Reading a Binder Interface: S30EA, Round by Round

The target is a Sigma 54 modulation protein / S30EA ribosomal protein, from a family known for binding ribosomes; the sequence here may be one domain of it. The binder is a 92-residue miniprotein. The changes in predicted binding described below, whether up, down or flat, are all computer estimates, as are the structures; nothing here is measured.

Target sequence: MELQVNAAEGMQTSTALEDHIRAKLAGVERRFGERVTRVETYLKDVNAGKGGVDTTCTLEAHPSGLNPVVVESQATDAYSATHDAARKLEKALEHRFARAEGPHR

Starting binder sequence: SRERFERVAREIYEELNERVPLKSMRFSPEDTYVKFEFELRGVDINVIIYYDEGEDPDVRIFKAGSESDEELEEILRSLKRFVEERLERLLQ

The site on the target combines a strand edge (V5, N6, A7, A8), a neighboring sheet surface (R38, E40, Y42, L43, K44, D45, T58, E60, H62, V70, E72), a helix face (L17, E18, I21) and nearby loops (E9, T13, S14, P68). It therefore offers greasy patches, charges of both signs and exposed backbone. Each round changes the reference, meaning the best design so far, which at first is the starting binder.

Round 1. What happens if F62, in the binder's strand 4, becomes proline: F62P?
Prediction: the modelled interface deteriorates badly, and the reference stays as it is. F62 packs against target N6, A7, A8, Y42, L43 and K44. The model gives P62 no reliable placement, so its new contacts cannot be read. Losing a large aromatic side chain from the middle of this patch is a likely reason.

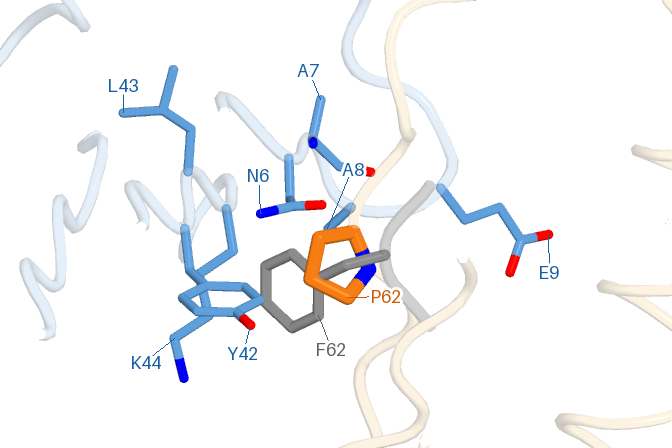
Close-up of F62P laid onto the earlier design's pose, with the old side chain gray, the new one orange and target residues N6, A7, A8, E9, Y42, L43 and K44 blue. Only one of the repeated predictions is pictured each time, with dashes for its possible hydrogen bonds; a bond that most other predictions lack is treated as absent in the text.

Round 2. Can histidine replace the tyrosine at position 33, in binder strand 2: Y33H?
Prediction: binding is much weaker in the model, so Y33 remains. The tyrosine hydrogen-bonds to target E60 and packs on target V70; H33 keeps no steady contact with the target. Histidine's smaller, more polar ring is probably a poor partner for greasy V70.

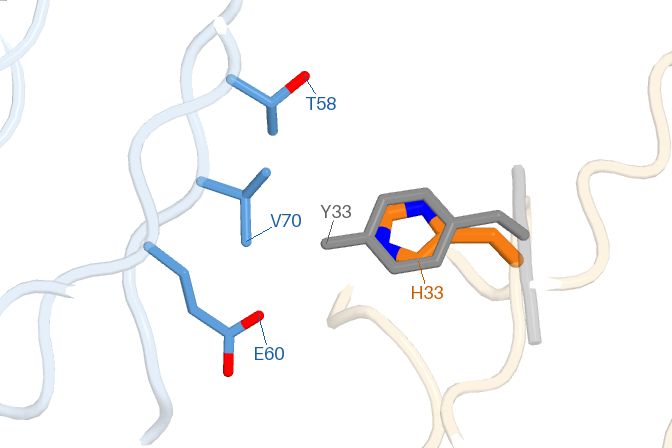
Close-up of Y33H, with target residues T58, E60 and V70.

Round 3. Glycine 65 sits in a binder loop just after strand 4. What does a bulky ring do there: G65F?
Prediction: the mutation is predicted to strengthen binding, and it joins the reference. G65 offers only a backbone-to-backbone hydrogen bond with target V5. F65 keeps that bond and also packs on target V5, N6, A7, T13, L17, E18 and I21. Elsewhere, binder R60 gains a salt bridge with target E9, while binder Y50 loses its packing on target K44. The added nonpolar surface plausibly accounts for the gain.

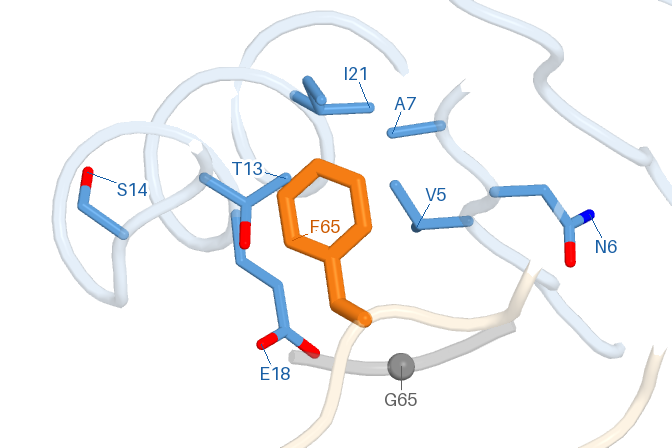
Close-up of G65F, with target residues V5, N6, A7, T13, S14, E18 and I21.

Round 4. Next door, at the end of strand 4, does a larger greasy side chain help: A64L?
Prediction: the modelled interaction gets weaker, and alanine stays. Yet L64 keeps the backbone hydrogen bond to target N6 and adds packing on target Q4, while binder Y50 regains its packing on target K44. The contacts do not explain the loss.

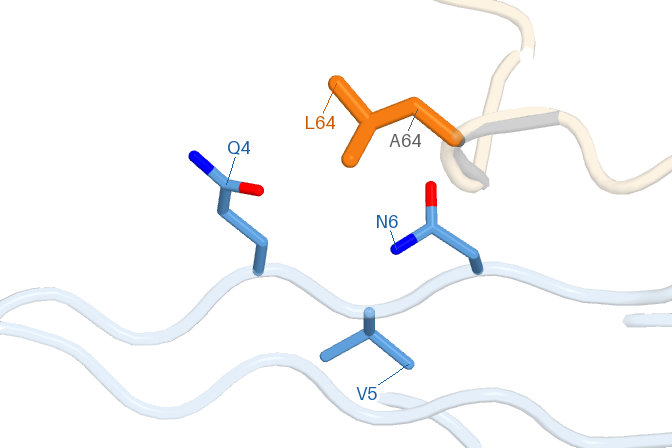
Close-up of A64L, with target residues Q4, V5 and N6.

Round 5. Three mutations arrive together: D44N and N46A in binder strand 3, and S66G in the loop after strand 4. What is their joint effect?
Prediction: the set is predicted to bind more tightly, and all three mutations enter the reference. The direct changes are small: N46 packs on target Y42, whereas A46 only grazes it; N44 has no steady contact, and G66 comes just within reach of target T13. Elsewhere, binder Y33 and Y50 regain packing on target V70 and K44, while binder R26 loses a salt bridge with target E40. Nothing here shows which mutation helps.

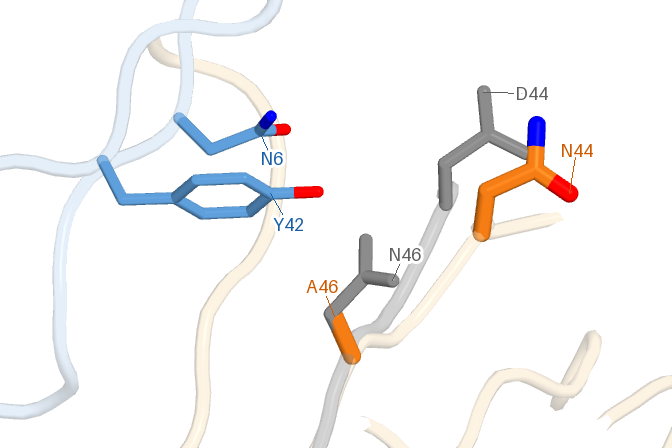
Close-up of N46A and D44N, with target residues N6 and Y42.

Round 6. What if R26, in binder strand 1, becomes proline: R26P?
Prediction: the modelled interface deteriorates, and R26 is kept. The arginine lies near target R38, a like-charge pairing that should be unfavorable, and P26 has no steady contact at all. Relieving that repulsion evidently does not pay for the change. Proline's rigid backbone, awkward in a strand, may be the cost; binder P29 also stops packing on target P68.

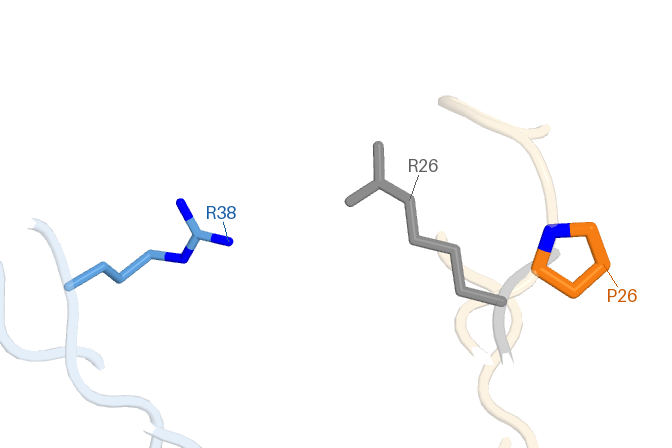
Close-up of R26P, with target residue R38.

Round 7. K63 lies in binder strand 4, beside F62. Is proline acceptable here: K63P?
Prediction: binding weakens greatly in the model, and the reference is unchanged. K63 forms a backbone-to-backbone hydrogen bond with target A7. P63 has no trustworthy position, but proline lacks the backbone N-H that strands commonly use for pairing, which is a plausible reason for the drop.

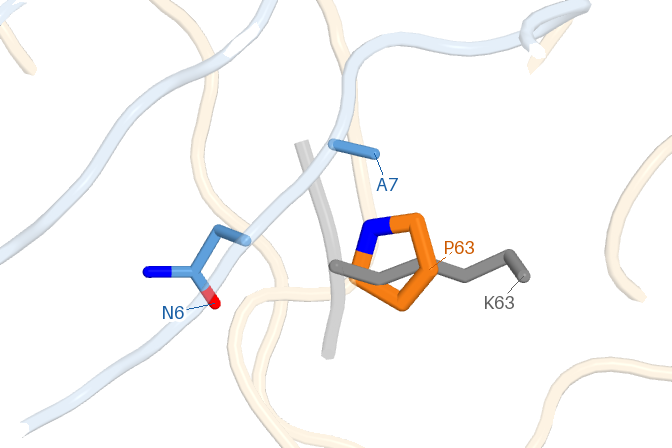
Close-up of K63P laid onto the earlier design's pose, with target residues N6 and A7.

Round 8. Now A46K, F62W and F65V are made together, in strand 3, strand 4 and the loop. Do they improve the reference?
Prediction: far from it; the trio is predicted to weaken binding strongly and is dropped. K46 gains a salt bridge with target E40 and hydrogen bonds to target Q4 and Y42. W62 keeps most of the phenylalanine's packing but loses target N6. V65 no longer reaches target L17, I21 or L43. The whole pose shifts, and binder P29 comes away from target P68 and V70. Less greasy coverage by the smaller V65 may contribute, but the mutations cannot be separated.

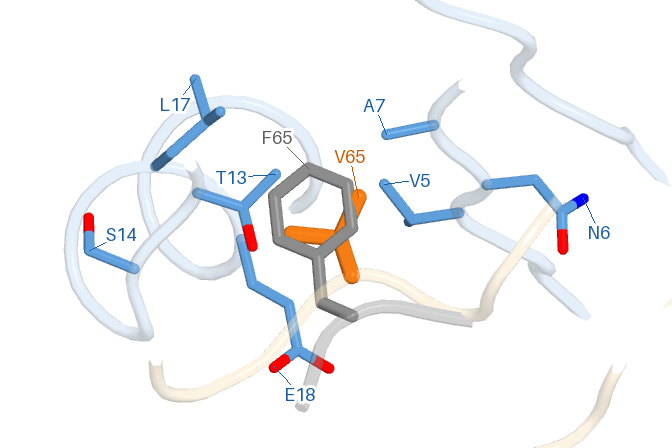
Close-up of F65V, with target residues V5, N6, A7, T13, S14, L17 and E18.

Round 9. Position 33 returns, this time losing only its hydroxyl: Y33F. Does that matter?
Prediction: hardly; the modelled interaction stays about as strong, and Y33 is retained. F33 gives up the hydrogen bond to target E60 but packs on target T58 and V70. Set beside the histidine result, this suggests that a greasy aromatic ring counts for more here than the hydroxyl.

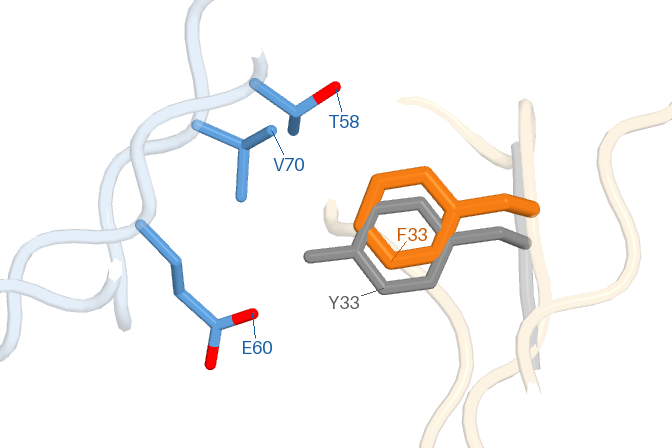
Close-up of Y33F, with target residues T58, E60 and V70.

Round 10. Y50 sits in binder strand 3. Could a negative charge serve instead: Y50D?
Prediction: the modelled interface gets much worse, so the tyrosine stays. Y50 packs on target K44, and D50 swaps that for a salt bridge with the same lysine. Binder R60 also loses its salt bridge with target D45. Opposite charges alone apparently do not replace the broad ring.

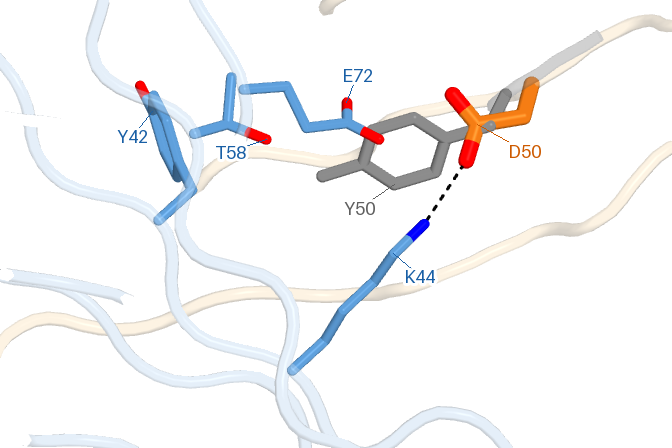
Close-up of Y50D, with target residues Y42, K44, T58 and E72.

Round 11. R26 is trimmed to nothing but backbone: R26G. Is the arginine needed?
Prediction: apparently not, since predicted binding is essentially level with the reference, which keeps R26. The like-charge approach to target R38 disappears and no steady contact replaces it. The arginine side chain seems to contribute little, which fits the idea that proline's trouble here lies in its backbone.

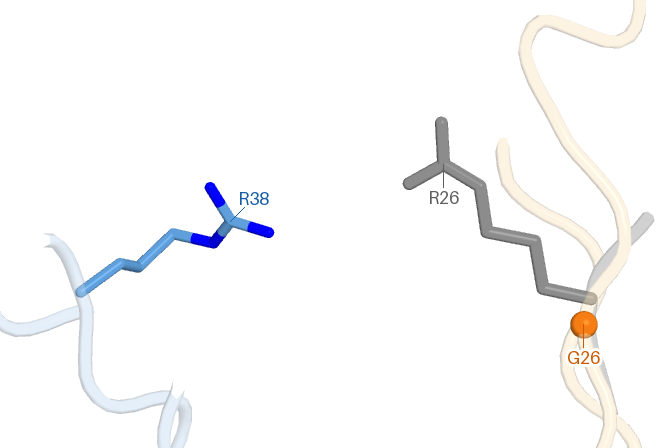
Close-up of R26G, with target residue R38.

Round 12. R26S, A46N and F65E are combined. What does the set do?
Prediction: it is predicted to bind far more weakly, and none of it is kept. S26 makes no steady contact. N46 packs on and hydrogen-bonds to target Y42. E65 retains the backbone bond to target V5 and gains a salt bridge with target R22, but it loses the phenylalanine's packing and sits near the like-charged target E18. A charge in a greasy pocket is a likely problem, though the set leaves the blame shared.

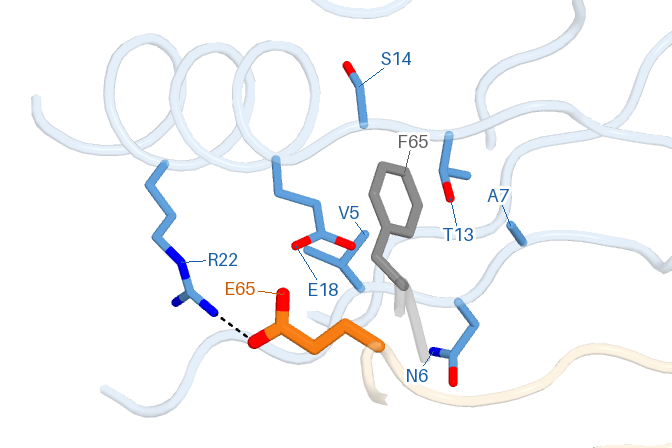
Close-up of F65E, with target residues V5, N6, A7, T13, S14, E18 and R22.

Round 13. In binder strand 4, can one positive side chain stand in for another: R60K?
Prediction: not fully, as the modelled interaction becomes weaker and R60 stays. The arginine forms salt bridges with target E9 and D45, packs on target K44 and hydrogen-bonds to the backbone of D45. K60 only brushes these three residues. Arginine's larger, flatter charged group probably suits several partners at once.

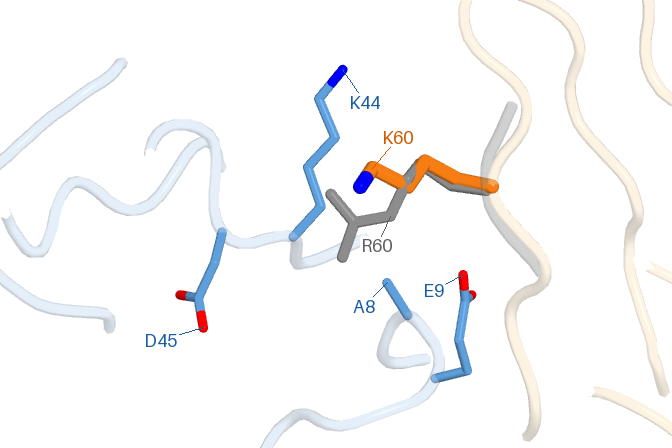
Close-up of R60K, with target residues A8, E9, K44 and D45.

Round 14. F62 is tested again, with a side chain that is greasy but not aromatic: F62L. Is that enough?
Prediction: no, binding drops sharply in the model, and phenylalanine remains. It packs on target N6, A7, A8, Y42 and K44, while L62 cannot be placed with confidence. As both proline and leucine lack the ring, its loss is a reasonable common explanation.

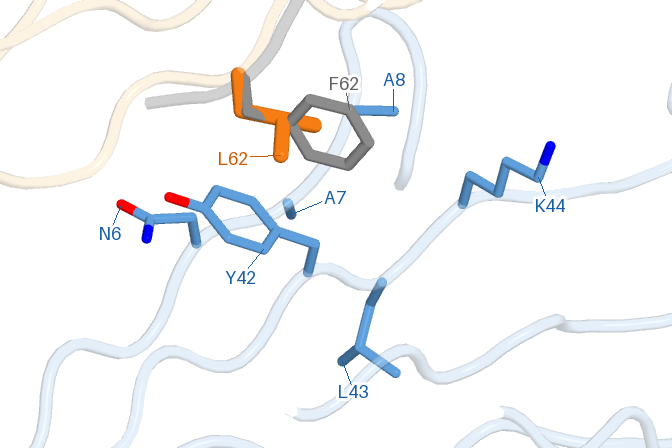
Close-up of F62L laid onto the earlier design's pose, with target residues N6, A7, A8, Y42, L43 and K44.

Round 15. Position 64, at the end of strand 4, now receives proline: A64P. Does it behave like the other prolines?
Prediction: it does not; the modelled interface improves, and P64 joins the reference. This happens although the backbone hydrogen bond to target N6 is lost, P64 only skims target V5 and N6, and binder R60 moves near the like-charged target K44. The contacts give no clear reason for the gain.

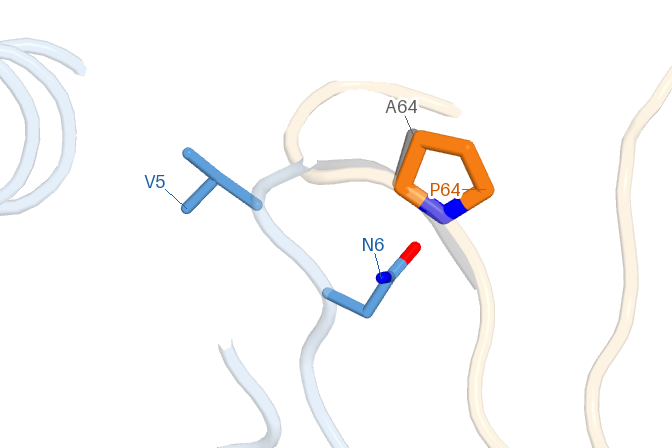
Close-up of A64P, with target residues V5 and N6.

Round 16. Finally, Y50 becomes a flexible, nonpolar side chain: Y50M. Can it do the tyrosine's job?
Prediction: no, the mutation is predicted to weaken binding heavily, and Y50 stays. The packing on target K44 vanishes, and M50 makes only slight contact with target E72. Binder K35 and R60 also lose contacts. Like aspartate, methionine lacks the aromatic ring, which may be what this position needs.

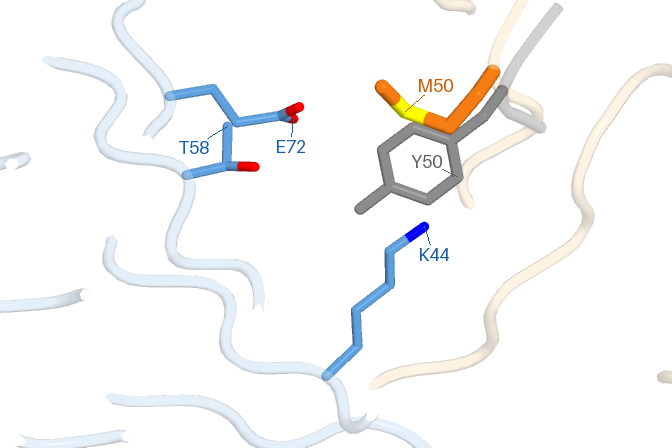
Close-up of Y50M, with target residues K44, T58 and E72.

The overall best is therefore the design carrying G65F, D44N, N46A, S66G and A64P, predicted to bind far more strongly than the starting binder.

Final binder sequence: SRERFERVAREIYEELNERVPLKSMRFSPEDTYVKFEFELRGVNIAVIIYYDEGEDPDVRIFKPFGESDEELEEILRSLKRFVEERLERLLQ

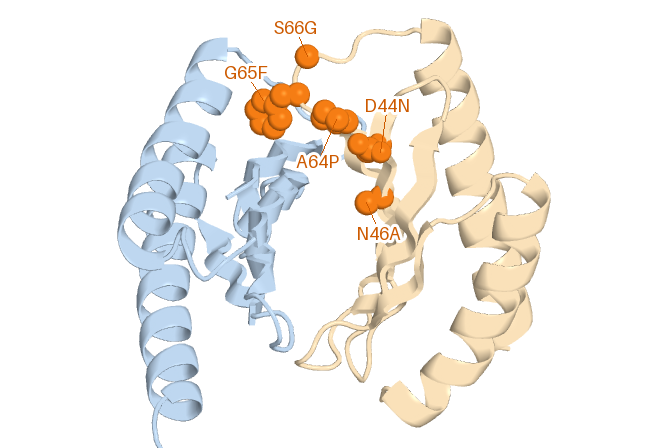
The whole final complex, with the target pale blue, the binder pale orange and the side chains that differ from the start shown as orange spheres.

What does this target want from a binder? The predictions favor aromatic side chains at three binder positions. F62 covers the patch from target N6 to A8 and across to Y42 and K44; leucine and proline both fail there, and tryptophan is tried only within a losing set. Y50 should keep its ring over target K44. Position 33 accepts tyrosine or phenylalanine, but not histidine.

At position 65, phenylalanine reaches the greasy helix face around target L17 and I21. Valine and glutamate there appear only in losing sets, so the case against them is suggestive. Position 60 favors arginine over lysine, close to target E9 and D45. K35, which bridges target E40 and E60, looks useful but is never tested.

Proline is best avoided at positions 26, 62 and 63, yet it is favored at 64, where leucine is not. The side chain at 26 seems dispensable. Small A46 belongs to a winning set, but its own share is unknown.